Side chain changes in a nanobody against a bacterial PIN domain-containing protein

The target was a bacterial PIN domain-containing protein with this sequence: MITAVDTNVLLDVFGADETFGPRSRSALEQSLGEGALVVSDAVWAETVAAFPDHKAATDAFARLGVGYSAPTHEAATRAGMAWRSYRAAGGPRTRVVADFVIGAHALVQADRLLTRDRGFYRRYFTDLTVLDPTA

The starting nanobody, numbered sequentially and not by an antibody scheme, was: DVQLVESGGGLVQPGGSLRLSCAASGFIFGIRSMGWFRQAPGKEREFIGSIILISGETFYAVSEKGRFTISRDNSKNTLYLQMNSLRPEDTAVYYCAATRKSSDGTLILYWGQGTLVTVSS

A model of the two together, with the target as the first chain:
């Protein structure tokens, strides 16, 4: 099983979040026992930004066993289609293109997405299997 | 209703090569990914690598660097693991796994019975 991981789940663990950290760590450990953990370019970039330097971030990814998986042309196309649908449905302008890339990447290039933002991904990526560590 | 059968295991000398096969049969529609795991005696099961069937993209465990290659023959529903430069530490039971998406969106993980690889002088 290939599990794509959203930024919020990674930061729960790397930041030792008191509320979500234990559940997010447990979900990552279970998912790693079932196969690969992967992140898109957007998730990698957002997670690296939370560290004081890039070596600390890359060491943290390596210790967790997280792989890098760049979005394909098909994933990018699907991201654009989902973004158009979101705008047509009157979605708030608070969502950025990165959110749609994360969903489309997981849909095309993984089996499921691990995220705490399940409502957004289930609505705009209806064929995507979404795992929420707090559910 | 998905059956996975590994083959190609056996005894091999250090530095040798071995190719494992995993034949998928039964209700194979809806399989999204396939992969290889191994379990050495007294250790936890270890992920080796996997492939997404739609894209053909492969992912390898961070610890696996260039010795193992995953490939698939779509016409035969067969997953391969090419193992090169084998070491005694590679001695393990090697398992094939597949992820199928059911009609209700539930992901189901299937395992083969495993094939033993022994790397010894």
């Amino acid at each position: 099983m290939i599990t794509a991981v959203d930024t919020n789940v990674l930061l729960d663990v790397f930041g030792a979040d008191e509320t979500f950290g234990p559940r997010s760590r447990s979900a990552l450990e279970q998912s790693l026992g079932e196969g690969a953990l992967v992140v898109s370019d957007a998730v990698w970039a957002e997670t690296v930004a939370a560290f004081p330097d890039h070596k600390a971030a890359t060491d943290a990814f390596a210790r967790l066993g997280v792989g890098y998986s760049a979005p394909t042309h098909e994933a990018a196309t699907r991201a654009g289609m989902a973004w158009r649908s979101y705008r047509a449905a009157g979605g708030p302008r608070t969502r950025v293109v990165a959110d749609f890339v994360i969903g489309a990447h997981a849909l095309v290039q993984a089996d499921r997405l691990l995220t705490r933002d399940r409502g957004f991904y289930r609505r705009y990526f209806t064929d995507l299997t979404v795992l929420d560590p707090t559910a | 209703d998905v059956q996975l059968v590994e083959s190609g295991g056996g005894l091999v000398q250090p530095g040798g090569s071995l190719r494992l096969s995993c034949a998928a049969s039964g209700f194979i529609f809806g399989i999204r990914s396939m992969g290889w795991f191994r379990q050495a005696p007294g250790k936890e099961r270890e992920f080796i690598g996997s492939i997404i069937l739609i894209s053909g993209e492969t992912f390898y465990a961070v610890s696996e660097k260039g010795r193992f290659t995953i490939s698939r023959d779509n016409s035969k529903n067969t997953l391969y693991l090419q193992m090169n430069s084998l070491r005694p530490e590679d001695t393990a039971v090697y398992y094939c796994a597949a992820t199928r998406k059911s009609s209700d969106g539930t992901l189901i993980l299937y395992w083969g019975q495993g094939t033993l690889v022994t790397v010894s002088s």

All structures and binding changes described here were computed, not observed in experiments.

The first variant changed binder Leu107 to Asp in CDR3. The leucine had rested against target Met1, Asp111, Arg112 and Thr129. This variant scored far below the starting design and was dropped. It could not be placed reliably on the target, but the likely trouble was that a nonpolar contact had given way to a negative charge beside target Asp111.

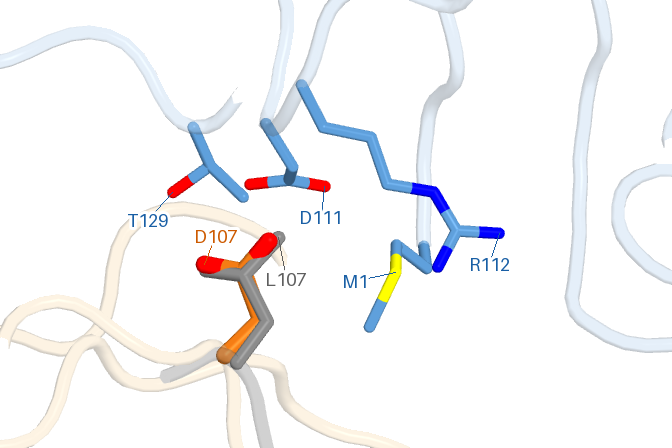
Binder Leu107 to Asp, with the old side chain gray, the new one orange, and target Met1, Asp111, Arg112 and Thr129 blue. Dashes in these pictures mark polar contacts in a single prediction; the text counts only contacts that most of the models share.

The next variant changed Thr99 to Val, Lys101 to Ser and Leu109 to Lys, all in the binder's CDR3. Thr99 had touched target Met1 and Asp111 and hydrogen-bonded to the Met1 backbone, Lys101 had bonded to the backbone of target Asp127, and Leu109 had leaned on target Glu34. The combination was predicted to boost binding and became the best design so far. Val99 kept the packing without the hydrogen bond, Ser101 had no lasting contact, and Lys109 lay against target Met1. Some contacts elsewhere vanished, including the salt bridge from binder Arg32 to target Asp111. Better packing around Met1 may have contributed, though the substitutions were not separated here.

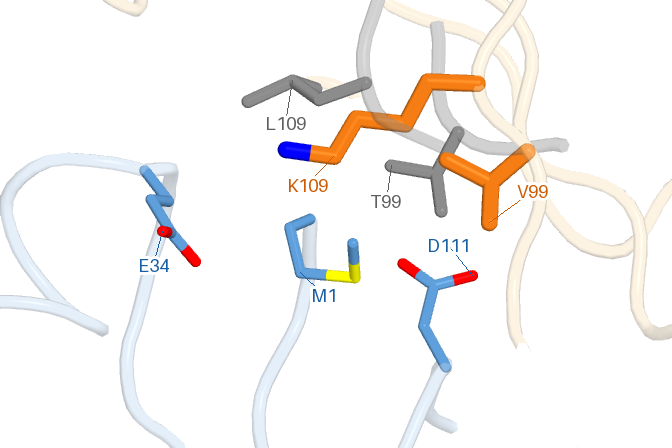
Binder Thr99 to Val and Leu109 to Lys, with target Met1, Glu34 and Asp111.

On that background, binder Ile54 was changed to Arg in CDR2, where the isoleucine had only grazed target Glu74 and Val108. The variant scored above its parent and was carried forward. Arg54 formed a salt bridge with Glu74 and packed against Val108, while binder Ser55 gained contact with target Gln109. These gains apparently outweighed the nearby like charge of target Arg78.

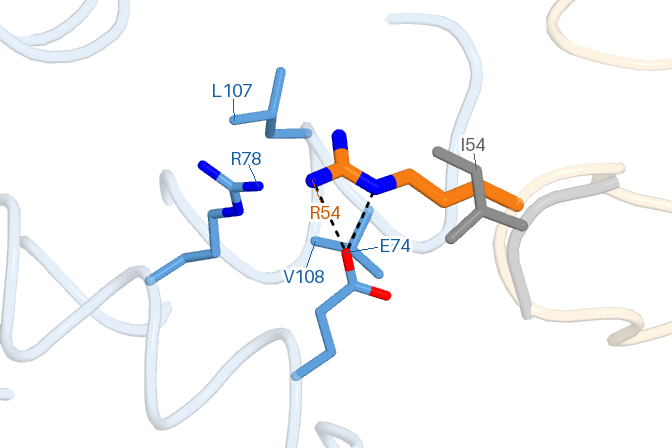
Binder Ile54 to Arg, with target Glu74, Arg78, Leu107 and Val108.

Binder Arg54 to Ser, Glu57 to Thr and Leu107 to Pro came next. Arg54 had paired with target Glu74, Glu57 in CDR2 had hydrogen-bonded to target Ser69 and Gln109, and Leu107 had covered the patch around target Met1. The set was expected to hurt greatly and was not kept. No dependable complex emerged. The shorter side chains probably could not reach the old partners, and proline may have distorted CDR3.

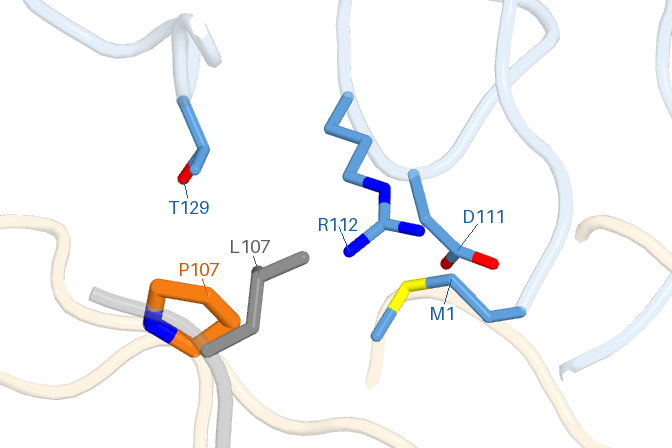
Binder Leu107 to Pro, overlaid on the earlier pose, with target Met1, Asp111, Arg112 and Thr129.

Another variant combined binder Ser33 to Asn, Glu57 to Lys and Leu107 to Phe. Ser33 in CDR1 had hydrogen-bonded to target Asp111 and Glu57 to target Ser69 and Gln109, while Leu107 had touched target Met1 and its neighbours. It scored far below the best design so far. With its binding position uncertain, crowding at 33 or 107 and the charge reversal at 57 all remained possible causes.

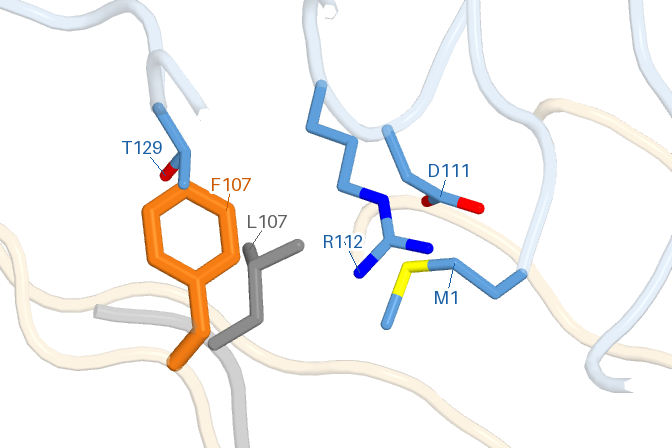
Binder Leu107 to Phe, overlaid on the earlier pose, with target Met1, Asp111, Arg112 and Thr129.

Within the binder's CDR2, Ser50 to Asp, Glu57 to Asp and Phe59 to Tyr were tried together. Ser50 had brushed target Ile2, Glu57 had bonded to target Ser69 and Gln109, and Phe59 had lain across target Ile2, Val38 and Ser69. These substitutions were predicted to diminish binding sharply and were discarded. Asp50 touched Ile2 and bonded to the target Met1 backbone, Asp57 held only Gln109, and Tyr59 bonded to Ser69 and the Gln109 backbone. However, the nanobody shifted, and its Ser55, Val62 and Lys109 lost their packing. The new hydrogen bonds may not have repaid the cost of putting a charge against nonpolar Ile2.

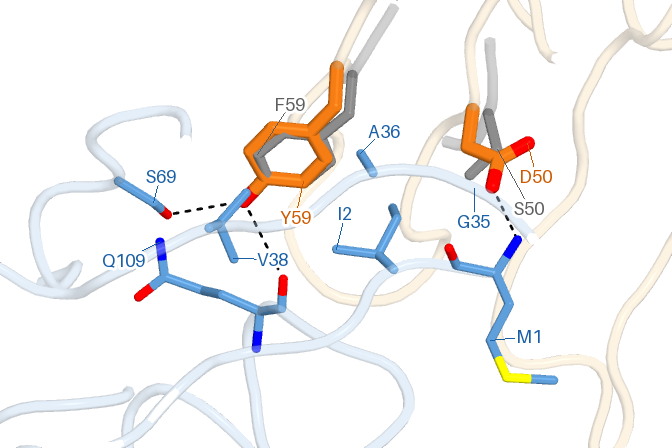
Binder Phe59 to Tyr and Ser50 to Asp, with target residues including Met1, Ile2, Val38, Ser69 and Gln109.

The following variant carried binder Ser50 to Ile, Arg54 to Asp and Lys109 to Tyr. The old residues had, respectively, skimmed target Ile2, paired with target Glu74 and rested on target Met1. The result scored far below the best design so far, with no trustworthy placement. Asp54 would have faced the like charge of Glu74, a plausible penalty, although the bulkier residues at 50 and 109 could also have mattered.

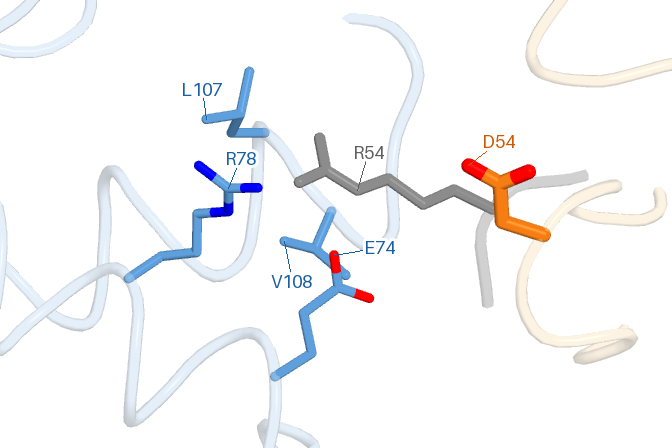
Binder Arg54 to Asp, overlaid on the earlier pose, with target Glu74, Arg78, Leu107 and Val108.

Binder Ser33 to Lys, Glu57 to Leu and Val99 to His were then combined. Ser33 had bonded to target Asp111, Glu57 had bonded to target Ser69 and Gln109, and Val99 had sat against target Met1 and Asp111. This was expected to hurt badly and was set aside. The geometry of the complex was unresolved. A leucine side chain cannot hydrogen-bond, and lysine and histidine may have been too large for the space beside Asp111.

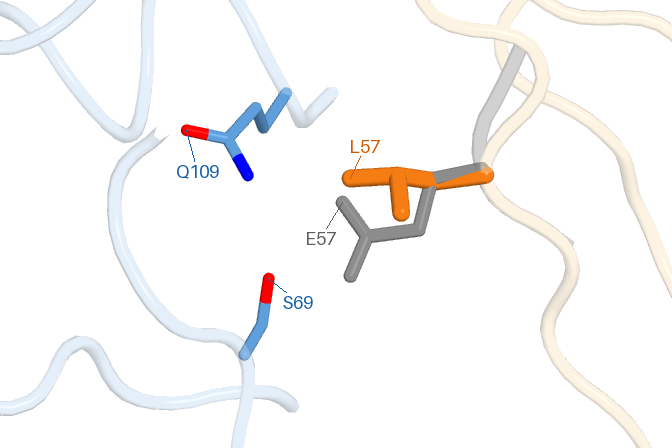
Binder Glu57 to Leu, overlaid on the earlier pose, with target Ser69 and Gln109.

Next came binder Arg32 to Tyr, Ser50 to Phe and Phe59 to Asn. Arg32 in CDR1 had hydrogen-bonded to the backbone of target Leu107, Ala110 and Asp111. Ser50 had just reached target Ile2, and Phe59 had covered target Ile2, Val38 and Ser69. The changes were predicted to diminish binding greatly and were rejected. No clear arrangement was found, but the variant plausibly gave up backbone bonds and aromatic packing while crowding position 50.

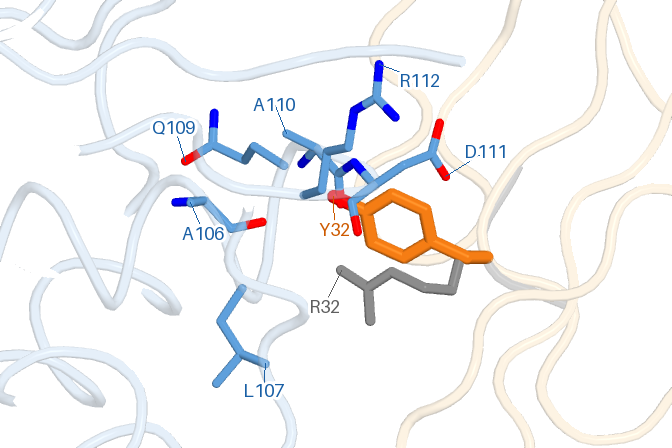
Binder Arg32 to Tyr, overlaid on the earlier pose, with target residues including Leu107, Ala110 and Asp111.

A further variant made binder Ile28 to Thr, Arg32 to Lys and Gly105 to Ala. Ile28 in CDR1 had made no persistent contact, Arg32 had bonded to the backbone of target Leu107, Ala110 and Asp111, and the backbone of Gly105 in CDR3 had bonded to target Thr129. Scoring above its parent, this became the best design so far. Thr28 stayed clear of the target, Lys32 kept only the packing and backbone bond with Asp111, and Ala105 preserved the Thr129 bond. Binder Arg54 gained packing against target Glu74. The contacts did not clearly explain the gain, though alanine may have steadied the loop.

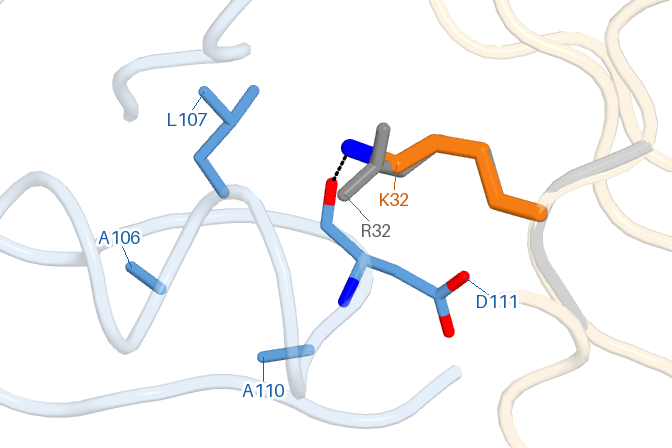
Binder Arg32 to Lys, with target Ala106, Leu107, Ala110 and Asp111.

From that design, binder Ile108 was changed to Thr at a CDR3 position with no regular target partner. The variant scored about level with the best design so far and was not adopted. Thr108 was equally uninvolved, which probably explained the indifference, although binder Ser55 lost contact with target Gln109.

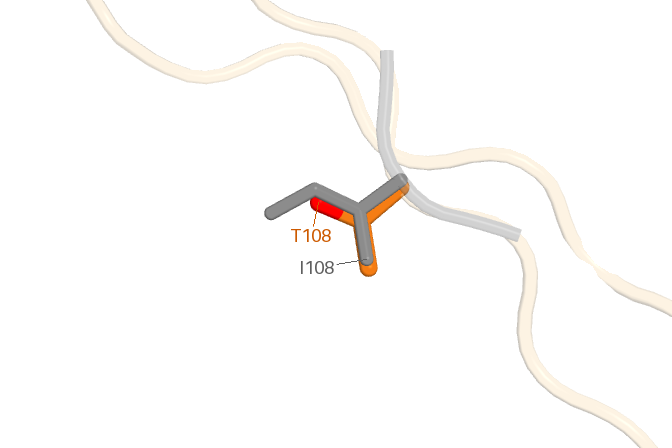
Binder Ile108 to Thr, with no target residue close enough to be drawn.

Binder Arg54 to Lys, Phe59 to Tyr and Ala105 to Gly followed. Arg54 had packed against target Glu74 and Val108 besides forming its salt bridge, Phe59 had covered target Ile2, Val38 and Ser69, and the Ala105 backbone had bonded to target Thr129. The combination was expected to hurt and was left behind. Lys54 retained the salt bridge but not the packing, and Gly105 kept the backbone bond. Tyr59 added hydrogen bonds to target Ser69 and the Gln109 backbone, while binder Glu57 lost its bond to Ser69. The tyrosine may have competed for that partner, but lost packing or a looser loop could equally have been responsible.

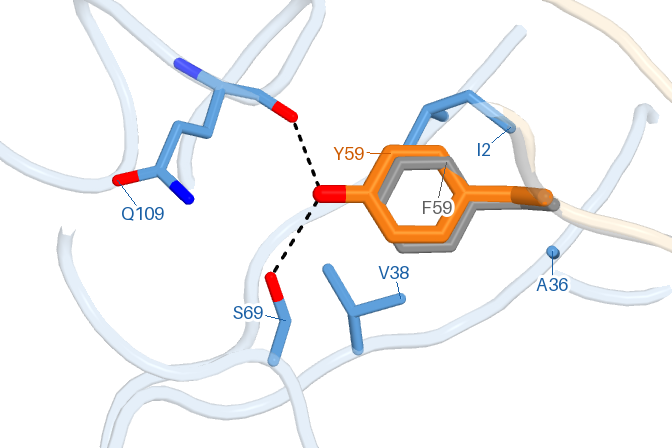
Binder Phe59 to Tyr, with target Ile2, Ala36, Val38, Ser69 and Gln109.

Binder Ser101 to Lys restored a starting residue where the serine had only lightly touched target Asp127 and Thr129. It scored below the best design so far, so serine stayed. Lys101 rested against Asp127 and binder Lys32 gained a bond to the target Leu107 backbone, but binder Phe37 lost contact with target Glu34. The longer side chain may have slightly altered how the nanobody sat, suggesting that serine had contributed to the earlier CDR3 gain.

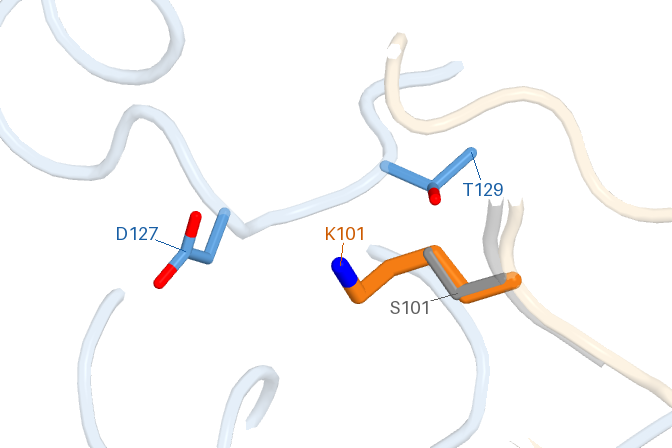
Binder Ser101 to Lys, with target Asp127 and Thr129.

Another variant brought together binder Lys32 to Glu, Ser50 to Arg and Glu57 to Arg. Lys32 had engaged target Asp111, Ser50 had sat against target Ile2, and Glu57 had bonded to target Ser69 and Gln109. The set was predicted to diminish binding severely and was dropped. No credible complex resulted. Glu32 may have been repelled by Asp111, and the arginines may have fitted poorly.

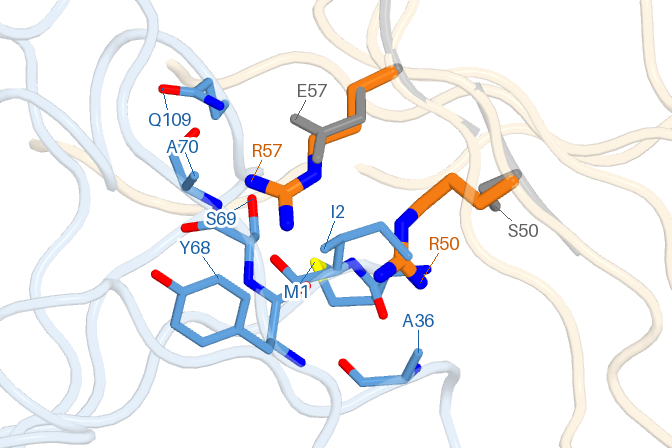
Binder Ser50 to Arg and Glu57 to Arg, overlaid on the earlier pose, with target residues including Ile2, Ser69 and Gln109.

Binder Glu57 to Arg was then made alone, replacing the hydrogen-bond partner of target Ser69 and Gln109. It scored far below the best design so far. Arg57 bonded instead to the backbone of target Ala70, while binder Phe37 and Ser50 lost contact with target Glu34 and Ile2, respectively. This substitution isolated position 57, and suggested that the site suited a hydrogen-bond acceptor much better than a long, positively charged donor.

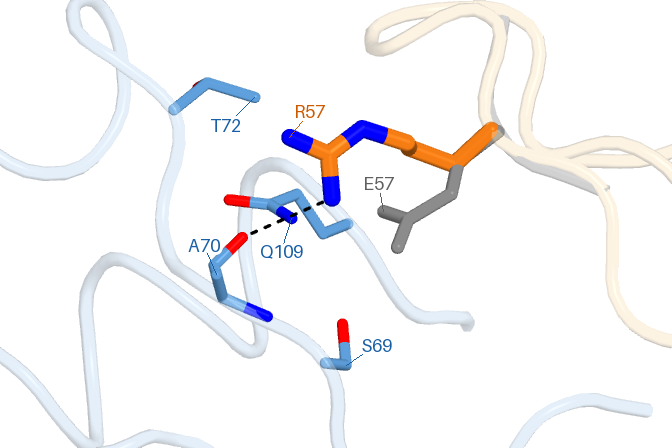
Binder Glu57 to Arg, with target Ser69, Ala70, Thr72 and Gln109.

Binder Ser33 to His, Phe59 to Gln and Val99 to His were also combined. Ser33 had bonded to target Asp111, Phe59 had lain on target Ile2, Val38 and Ser69, and Val99 had touched target Met1 and Asp111. These substitutions were expected to hurt greatly and were not retained. The nanobody's position was left in doubt. The histidines may have crowded Asp111, and glutamine was probably a poor substitute for an aromatic ring.

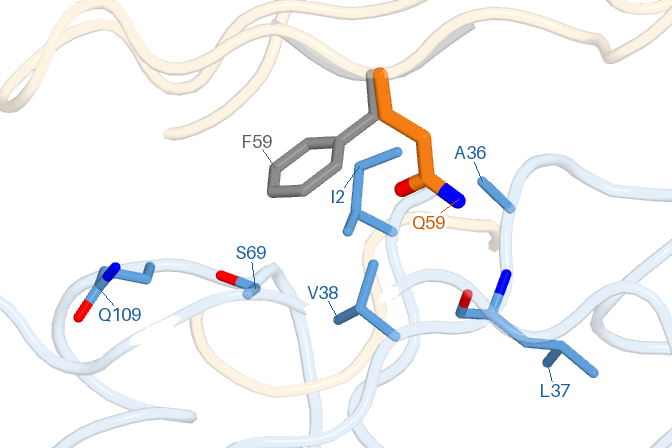
Binder Phe59 to Gln, overlaid on the earlier pose, with target residues including Ile2, Val38 and Ser69.

The best design overall carried Ile28 to Thr, Arg32 to Lys, Ile54 to Arg, Thr99 to Val, Lys101 to Ser, Gly105 to Ala and Leu109 to Lys. It scored far above the start, and its interface was predicted with confidence. Its sequence was: DVQLVESGGGLVQPGGSLRLSCAASGFTFGIKSMGWFRQAPGKEREFIGSIILRSGETFYAVSEKGRFTISRDNSKNTLYLQMNSLRPEDTAVYYCAAVRSSSDATLIKYWGQGTLVTVSS

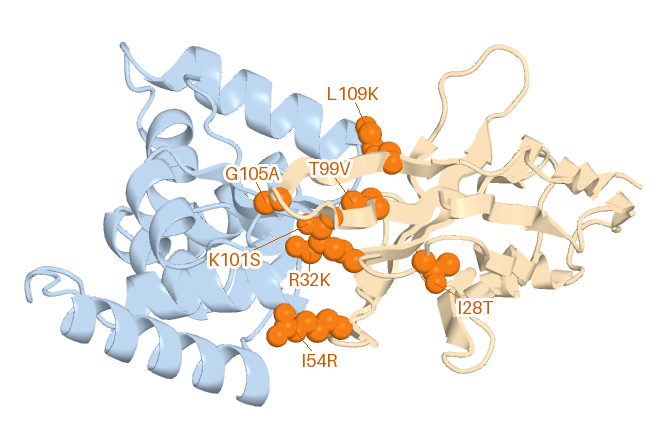
The final complex, with the target pale blue, the binder pale orange and side chains that differ from the start as orange spheres.

The predictions favored a binder that covered the target's N-terminal Met1 and Ile2, and nearby Val38, with nonpolar side chains: Ile52, Phe59, Val99 and Leu107. Framework Phe37, Phe47 and Val62 added packing, though these and Ile52 were never varied. Around that core, the predictions favored binder Glu57 for hydrogen bonds to target Ser69 and Gln109, and Arg54 for pairing with target Glu74 while touching Val108. The best design also had a positive residue at 32 and serine at 33 beside target Asp111, with small serines at 50 and 101.

The clearest things to avoid in the binder, each tested alone, were Asp at 107, Arg at 57 and, less severely, Lys at 101. Larger residues at 33, 50 and 99, and replacements for Phe59, appeared only in combinations that scored lower, so those warnings were less certain. Extra hydrogen bonds did not reliably improve predicted binding when existing packing was lost alongside them.